# Computational lab notebook: a minibinder against a protease inhibitor I42 family protein

Target, a protease inhibitor I42 family protein from Chishuiella sp.: MKKVLLTLGIGAMISSCATNQKNSNTINLDDVKTEKTIHLNNGEEVDFTITTNPTTGYDWTTTVPNDCNVAIVNEAITSDNKTGAIGAPSKKTYKIKANKNGECIIRFDYKRSWEDTVENTKQIKFIVK

Starting binder, a 91-residue minibinder: VNEFIKELKEKVRKVLRKMRRKGIPESILEKFARVFKEMFSKDISKETIRDLFEIFVENFEKIIEEPEEKRNEKLLKLLEWLDRQINLLAQ

A model of the two together, with the target as the first chain:
């Protein structure tokens, strides 16, 4: 109960038309080979998109250091409900919020949850002022 | 014809027997049985079931040879993955 319902309930509170952040930064992490530095103002949000393939077991996991100055406040996978095709890629979206000044590196690892081997890693450095 | 389903169910039983021989805890065996019973009850194409099961078996055969502590943890994660795909694809 607590692991699923509470997180989804917050998402439902966002009335579709109320968001005025149409100009929010959206960064396609597929374009990031190994690392990228992102500059944010304190309180600013940025969205990431990335390709994932969960039907084959692969997905992105994140490592966020303790006391990191940014937070992942939402993440979601969107897929075509009608495909059913094993191996078809999906789109994953992250929403990041800058909570205080400073620097933090978040590591994104592409792997199967039951394997120790990481197929791909991306490091995103956040500089918040 | 039910020949595909009968063959697949026999392969599932074979995996279950191997898990018992290796001493997999009963709670994990129960989860395995529930996930596969669910898979066979959903409106999912035979091709999709075959593809998911092939991925499951390939990874099961690697996991089952790992040390007991890691093995059990990884089996649970593999079953959680399969359960999630079954529910997403059964639209």
């Amino acid at each position: 109960m607590k692991k699923v319902l509470l997180t989804l309930g917050i998402g439902a509170m966002i009335s579709s038309c109320a968001t005025n952040q149409k100009n929010s930064n959206t960064i396609n992490l597929d374009d990031v080979k190994t690392e990228k530095t992102i500059h944010l103002n304190n309180g600013e949000e940025v969205d990431f998109t990335i390709t994932t393939n969960p039907t084959t077991g692969y997905d992105w996991t994140t490592t966020v250091p303790n006391d990191c100055n940014v937070a992942i406040v939402n993440e979601a996978i969107t897929s075509d409900n009608k495909t059913g095709a094993i191996g078809a890629p999906s789109k994953k979206t992250y929403k990041i919020k800058a909570n205080k000044n400073g620097e933090c590196i978040i590591r994104f690892d592409y792997k199967r949850s039951w394997e120790d081997t990481v197929e791909n890693t991306k490091q995103i450095k956040f500089i918040v002022k | 014809v039910n020949e595909f389903i009968k063959e697949l169910k026999e392969k599932v039983r074979k995996v279950l027997r191997k898990m018992r021989r290796k001493g997999i805890p009963e709670s994990i065996l129960e989860k395995f049985a529930r996930v596969f019973k669910e898979m066979f009850s959903k409106d999912i194409s035979k091709e999709t079931i075959r593809d998911l099961f092939e991925i499951f078996v390939e990874n099961f055969e690697k996991i089952i040879e790992e040390p007991e502590e890691k093995r059990n943890e990884k089996l649970l994660k593999l079953l959680e993955w399969l359960d999630r795909q079954i529910n997403l694809l059964a639209q």

Every structure and every binding effect below was computed, not measured.

## N to A at 59, I to V at 63, K to E at 74, L to M at 89

This candidate changed N to A at position 59 and I to V at position 63 on the binder's helix 3, and K to E at position 74 and L to M at position 89 on helix 4. It was a poorer predicted binder than the starting design, which remained the working design. N59 had hydrogen-bonded to the target's R112 and W114; A59 only touched W114. K74 had paired with the target's D116, and E74 lost that salt bridge, probably because both are negative. V63 had little contact with W114, M89 reached P54, and the whole binder settled differently.

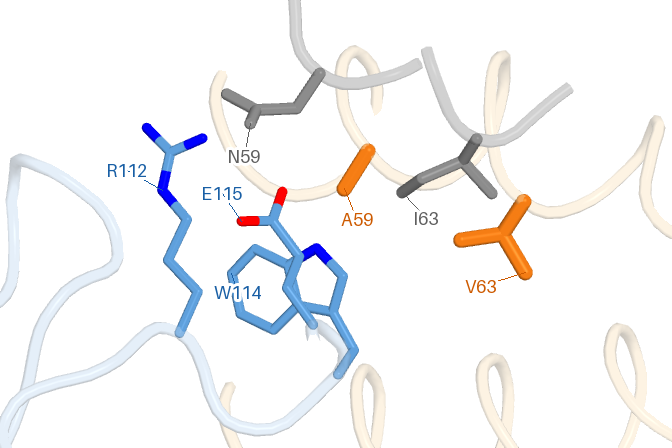
Close-up of N to A at position 59 and I to V at position 63, with old side chains in gray, new ones in orange and the target's R112, W114 and E115 in blue. Here and below, any dashes link polar atoms that lie close in one sampled model; some don't hold up in repeat predictions, and the text doesn't count them.

## T to S at 48, K to R at 70, K to G at 77, L to T at 89

Here T became S at position 48 on helix 3, while helix 4 took K to R at position 70, K to G at position 77 and L to T at position 89. Predicted binding was weaker, and the working design stood. R70 gained a salt bridge with the target's D116, and S48 rested more firmly on I86. Against that, K77 had lain along S113 and W114, and G77, having no side chain, kept only faint contact, a likely cost. T89 retained a slight touch on I86.

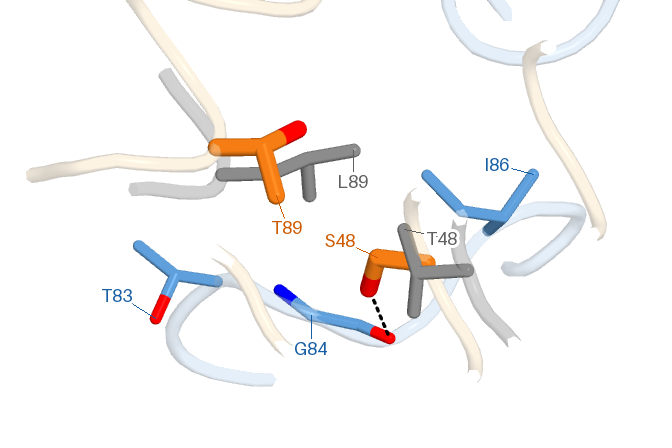
Close-up of T to S at position 48 and L to T at position 89, near the target's T83, G84 and I86.

## D to E at 51, L to W at 89

The substitutions were D to E at position 51 on helix 3 and L to W at position 89, near the end of helix 4. The candidate was a poorer predicted binder and was not carried forward. E51 kept D51's contact with the target's I86, and W89 covered T55, G84 and I86, where L89 had made only light contact. The contacts improved on paper, so they do not explain the result.

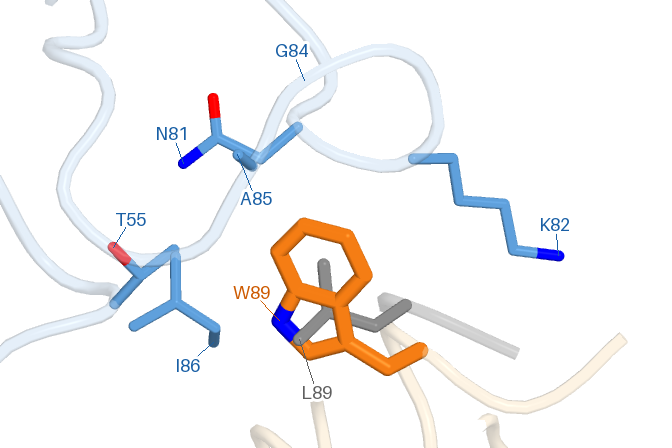
Close-up of L to W at position 89, near the target's T55, N81, K82, G84, A85 and I86.

## L to Y at 78, L to A at 89

Both substitutions were on helix 4: L to Y at position 78, against the target's W114, and L to A at position 89. Predicted binding was far weaker, so the working design was unchanged. Y78 still lay against W114, while A89 lost L89's slight contact with G84 and I86. Y adds a polar group to a greasy contact, which may have hurt, but the listed contacts do not account for so large a drop.

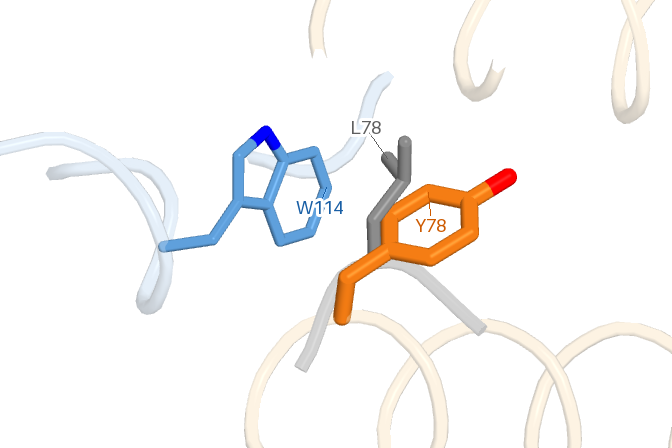
Close-up of L to Y at position 78, beside the target's W114.

## V to I at 15, L to Y at 88

This candidate carried V to I at position 15 on helix 1, away from the target, and L to Y at position 88 on helix 4. It was a better predicted binder and became the working design. I15, like V15, had no steady target contact. L88 had none either, whereas Y88 lightly touched the target's S79 and N81. A polar aromatic suits those polar residues, a plausible reason for the gain, though the two substitutions were not separated.

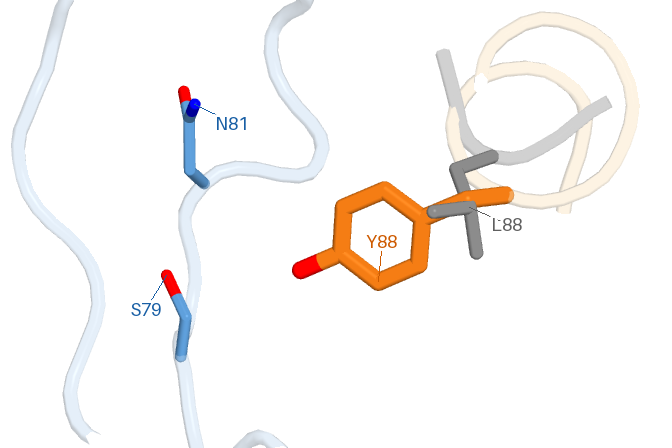
Close-up of L to Y at position 88, near the target's S79 and N81.

## I to N at 55, N to D at 59, R to E at 84, Q to R at 91

Helix 3 took I to N at position 55 and N to D at position 59; helix 4 took R to E at position 84, and the C-terminal loop Q to R at position 91. The candidate was a far poorer predicted binder, and the working design stayed put. D59 formed a salt bridge with the target's R112 and kept its hydrogen bond to W114, but its charge came close to that of E115, a likely penalty. N55 retained only a light touch on I86, losing I55's contacts with T55, T56 and R112. E84 and R91 lost their predecessors' faint contacts with S113 and K82.

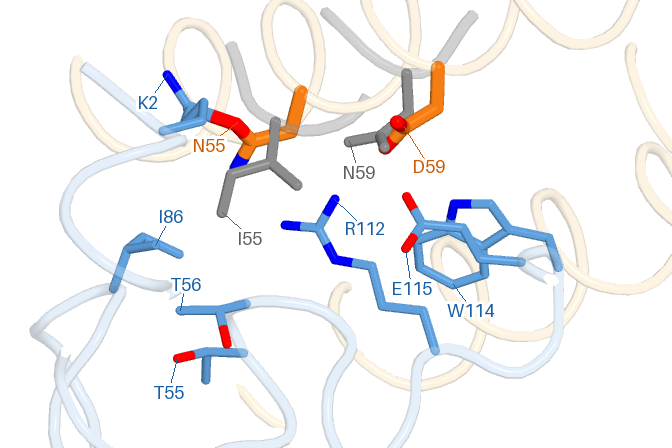
Close-up of N to D at position 59 and I to N at position 55, with the target's K2, T55, T56, I86, R112, W114 and E115.

## D to G at 51, N to S at 59, E to P at 68, K to L at 77

On helix 3, D became G at position 51 and N became S at position 59; on helix 4, E became P at position 68 and K became L at position 77. Predicted binding was stronger, and this candidate became the working design. S59 kept the hydrogen bond to the target's W114 but gave up the one to R112. G51 barely met I86, removing a charge from beside a greasy residue, which may have helped. L77 held K77's contacts with S113 and W114, and P68 touched nothing on the target. Elsewhere, I55 now lay on T56, L89 on T55, and Y88 hydrogen-bonded to the backbone of S79. The gain belongs to the set, not to any one member.

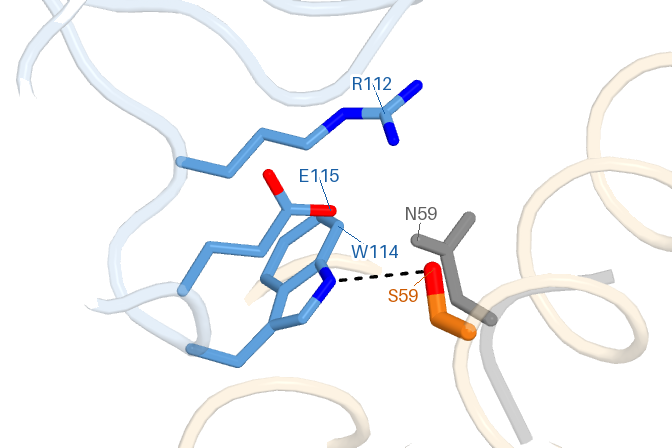
Close-up of N to S at position 59, near the target's R112, W114 and E115.

## L to M at 52, I to L at 55, S to L at 59, K to I at 74

Three substitutions fell on helix 3, L to M at position 52, I to L at position 55 and S to L at position 59, and one on helix 4, K to I at position 74. This was a poorer predicted binder, and it was set aside. L59 could not make S59's hydrogen bond to the target's W114, and uncharged I74 could not pair with D116; those polar losses probably mattered. M52 moved from I86 to P54 and T55, L55 stayed on T56, and the binder shifted slightly.

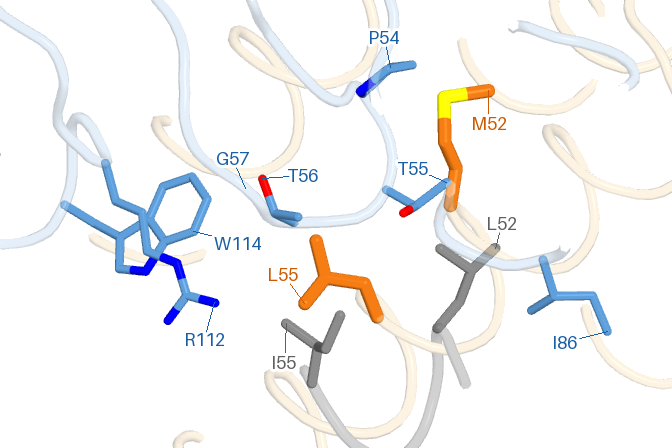
Close-up of I to L at position 55 and L to M at position 52, with the target's P54, T55, T56, G57, I86, R112 and W114.

## I to D at 55, K to L at 74

I changed to D at position 55 on helix 3, and K to L at position 74 on helix 4. Predicted binding was far weaker; the working design was kept. I55 had rested on the target's T56, but D55 made only glancing contact with T55, T56 and I86. Charge in place of a greasy side chain is a likely cause, alongside the loss of K74's salt bridge with D116. A new salt bridge from K62 to the target's E115 did not make up for it.

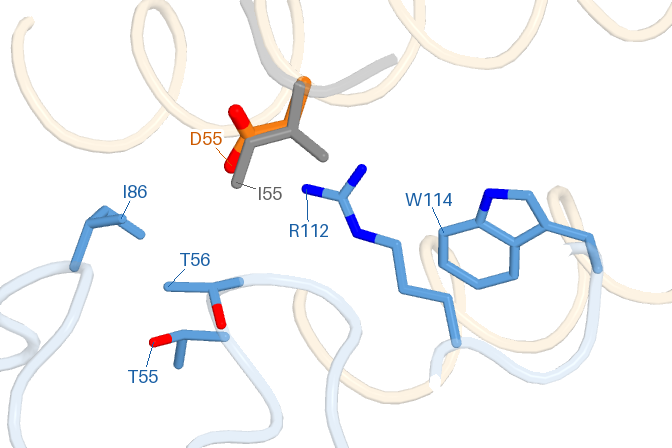
Close-up of I to D at position 55, with the target's T55, T56, I86, R112 and W114.

## I to M at 55, L to Q at 89

The pair was I to M at position 55 on helix 3 and L to Q at position 89 on helix 4. The result was a poorer predicted binder, and nothing was carried forward. M55 reached further than I55, touching the target's T56, R112 and W114. Q89 swapped L89's contact with T55 and G84 for light touches on T55, N81 and K82. Losing a greasy side chain at 89 may explain the decline.

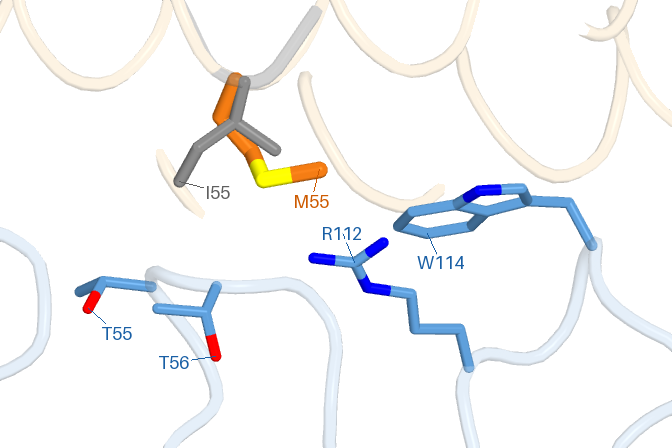
Close-up of I to M at position 55, with the old binder laid onto the new pose and the target's T55, T56, R112 and W114.

## L to F at 78, W to F at 81

Two neighbors on helix 4 changed, L to F at position 78 and W to F at position 81. Predicted binding was far weaker, leaving the working design in place. W81 had hydrogen-bonded to the backbone of the target's P54, and F81, with no polar group, could not, which is the likeliest loss. F81 did cover T55, T56, G57 and W114, and F78 stayed on W114. Y88 also lost its hydrogen bond to the backbone of S79.

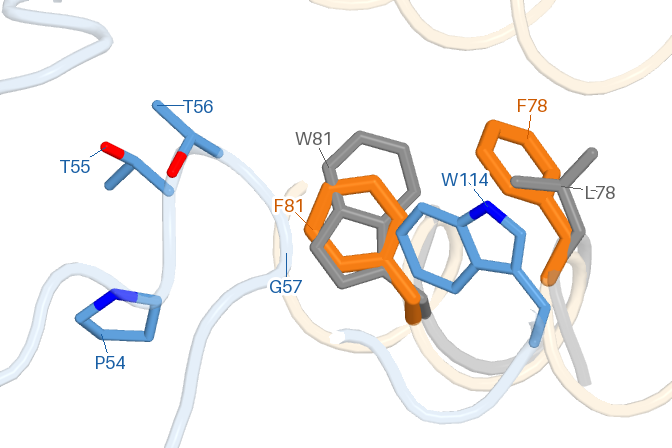
Close-up of W to F at position 81 and L to F at position 78, with the old binder laid onto the new pose and the target's P54, T55, T56, G57 and W114.

## L to H at 77, L to W at 78

On helix 4, L became H at position 77 and W at position 78. The candidate was a poorer predicted binder, and the working design held. H77 stayed on the target's S113 and W114, and W78 on W114. The binder's E66 now came near D116, and this clash of negative charges may have contributed. Q85 lost its contact with T55.

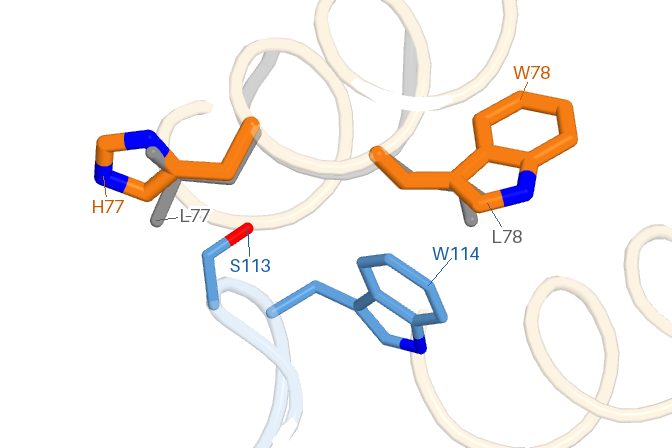
Close-up of L to H at position 77 and L to W at position 78, beside the target's S113 and W114.

## I to A at 55, K to R at 74

This candidate combined I to A at position 55 on helix 3 with K to R at position 74 on helix 4. It had weaker predicted binding and was dropped. R74 kept the salt bridge with the target's D116 and added a hydrogen bond to the backbone of W114. A55, however, was too small to hold I55's contact with T56, the more likely source of the loss. New bonds from E58 to R112 and Y88 to D80 did not compensate.

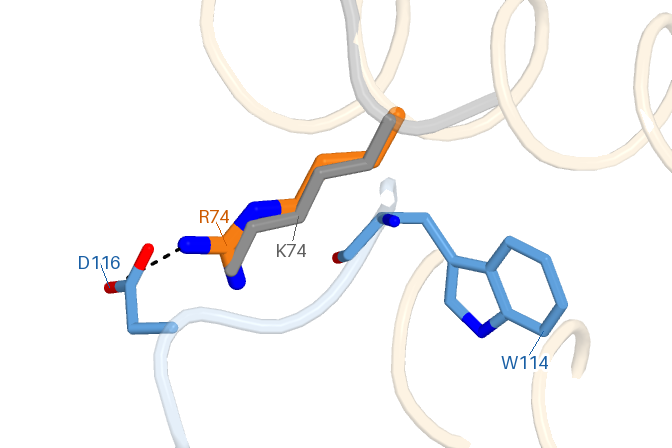
Close-up of K to R at position 74, near the target's W114 and D116.

## L to V at 77, L to M at 78

Helix 4 took L to V at position 77 and L to M at position 78. Again the candidate was a poorer predicted binder, and the working design was unaltered. V77 still met the target's S113 and W114, and M78 still met W114. Y88 lost its hydrogen bond to the backbone of S79, a possible cost, though E58 gained a salt bridge with R112. The contacts give no clear explanation.

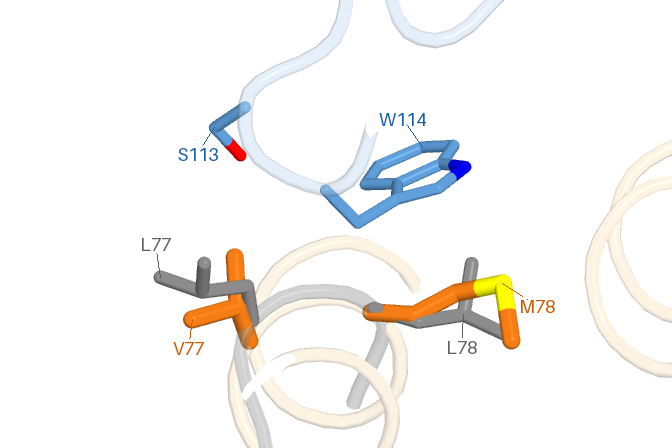
Close-up of L to V at position 77 and L to M at position 78, beside the target's S113 and W114.

## T to K at 48, K to H at 74, L to F at 77, Y to W at 88

One substitution was on helix 3, T to K at position 48; three were on helix 4, K to H at position 74, L to F at position 77 and Y to W at position 88. Predicted binding was essentially level, so the working design was retained. K48 hydrogen-bonded to the backbones of the target's K82 and G84 and lay on I86. H74 lost the salt bridge with D116 but bonded to the backbone of W114. F77 kept L77's contacts, while W88 stayed on N81 without Y88's hydrogen bonds to S79. Gains and losses may have offset each other.

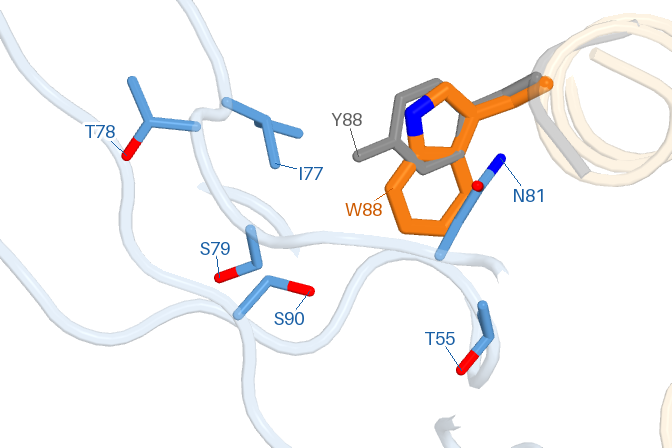
Close-up of Y to W at position 88, with the target's T55, I77, T78, S79, N81 and S90.

## L to F at 52, L to W at 78

L became F at position 52 on helix 3 and W at position 78 on helix 4. This was a poorer predicted binder, and the working design carried on. F52 remained on the target's I86 and W78 on W114, but I63 lost W114, and Q85 and L89 both lost T55. The larger aromatics may have disturbed their neighbors' fit.

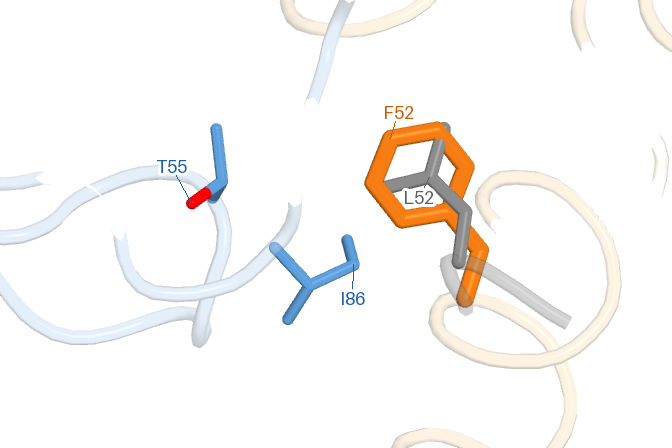
Close-up of L to F at position 52, near the target's T55 and I86.

## I to Y at 55, W to S at 81, Q to T at 85, Y to K at 88

Helix 3 took I to Y at position 55; helix 4 took W to S at position 81, Q to T at position 85 and Y to K at position 88. Predicted binding was weaker, and the working design remained. Y55 touched the target's T56 and I86, and its own backbone hydrogen-bonded to R112. S81 kept W114 but lost G57 and the bond to the backbone of P54; T85 now bonded there instead. K88 gave up Y88's hydrogen bonds to S79. The small S81 probably left much of W81's surface unreplaced.

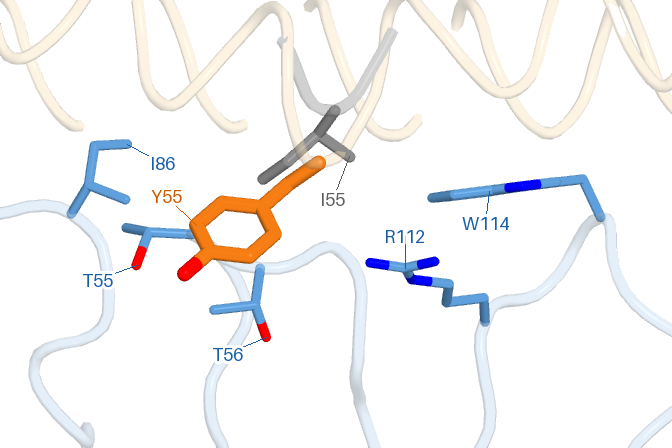
Close-up of I to Y at position 55, with the target's T55, T56, I86, R112 and W114.

## P to E at 68, L to K at 77

Both substitutions, P to E at position 68 and L to K at position 77, lay on helix 4 and restored the starting residues. Predicted binding was about the same, and the working design was kept. K77 met the target's S113 and W114 just as L77 had, and neither P68 nor E68 had a steady target contact. This suggests that the earlier gain from four substitutions rested mainly on G51, S59 or both.

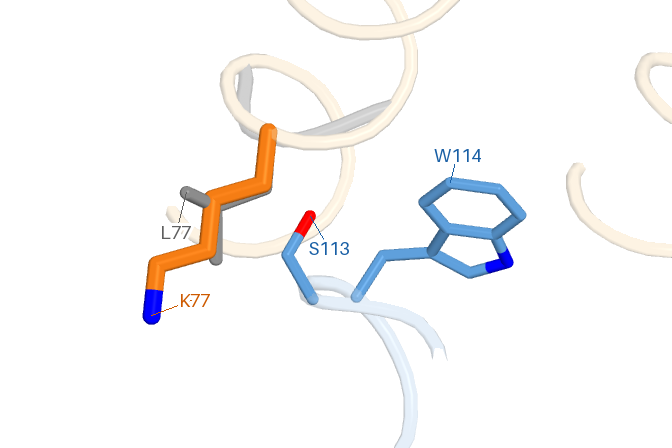
Close-up of L to K at position 77, beside the target's S113 and W114.

## The best design

The best design was the one that introduced G51, S59, P68 and L77, on top of I15 and Y88. It was a far better predicted binder than the starting design.

Final binder: VNEFIKELKEKVRKILRKMRRKGIPESILEKFARVFKEMFSKDISKETIRGLFEIFVESFEKIIEEPPEKRNEKLLLLLEWLDRQINYLAQ

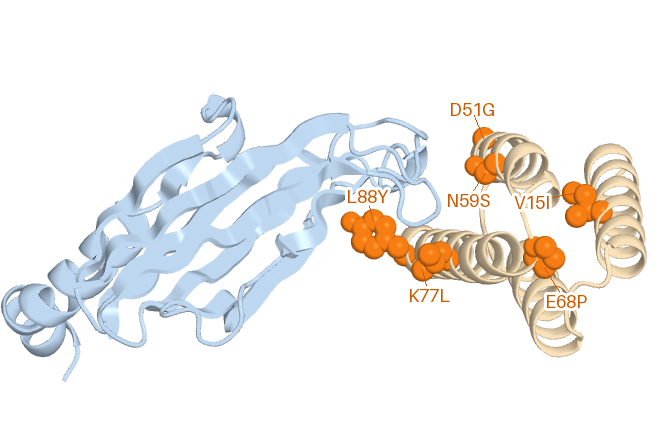
The whole final complex, with the target in pale blue, the binder in pale orange and the side chains that differ from the start as orange spheres.

## What this target wants from a binder

The predictions favor two helices gathered around the target's W114. On helix 3, position 59 wants a small polar residue: S did best, in company, while A, L and D all came in weaker sets. Position 55 favors I, which rests on T56; polar, charged, smaller and larger replacements all accompanied losses. L at position 52 suits I86 better than M or F did, though neither was tried alone.

On helix 4, L at position 78 and W at position 81 are best kept. Other greasy or aromatic side chains still touched W114 but never improved the prediction, and W81 also bonds to the backbone of P54. Position 74 favors a positive charge facing D116, though H was tolerated in one mixed set. Position 77 accepts K, L or F; G, H and V came with losses. Position 88 favors an aromatic, Y or W, near S79 and N81, and L at position 89 outlasted every replacement.

What to avoid is negative charge near D116 or E115, and charge at position 55. Adding contact is no guarantee either, as W89 showed. Most substitutions were tested together, so these preferences are leads, not proven rules.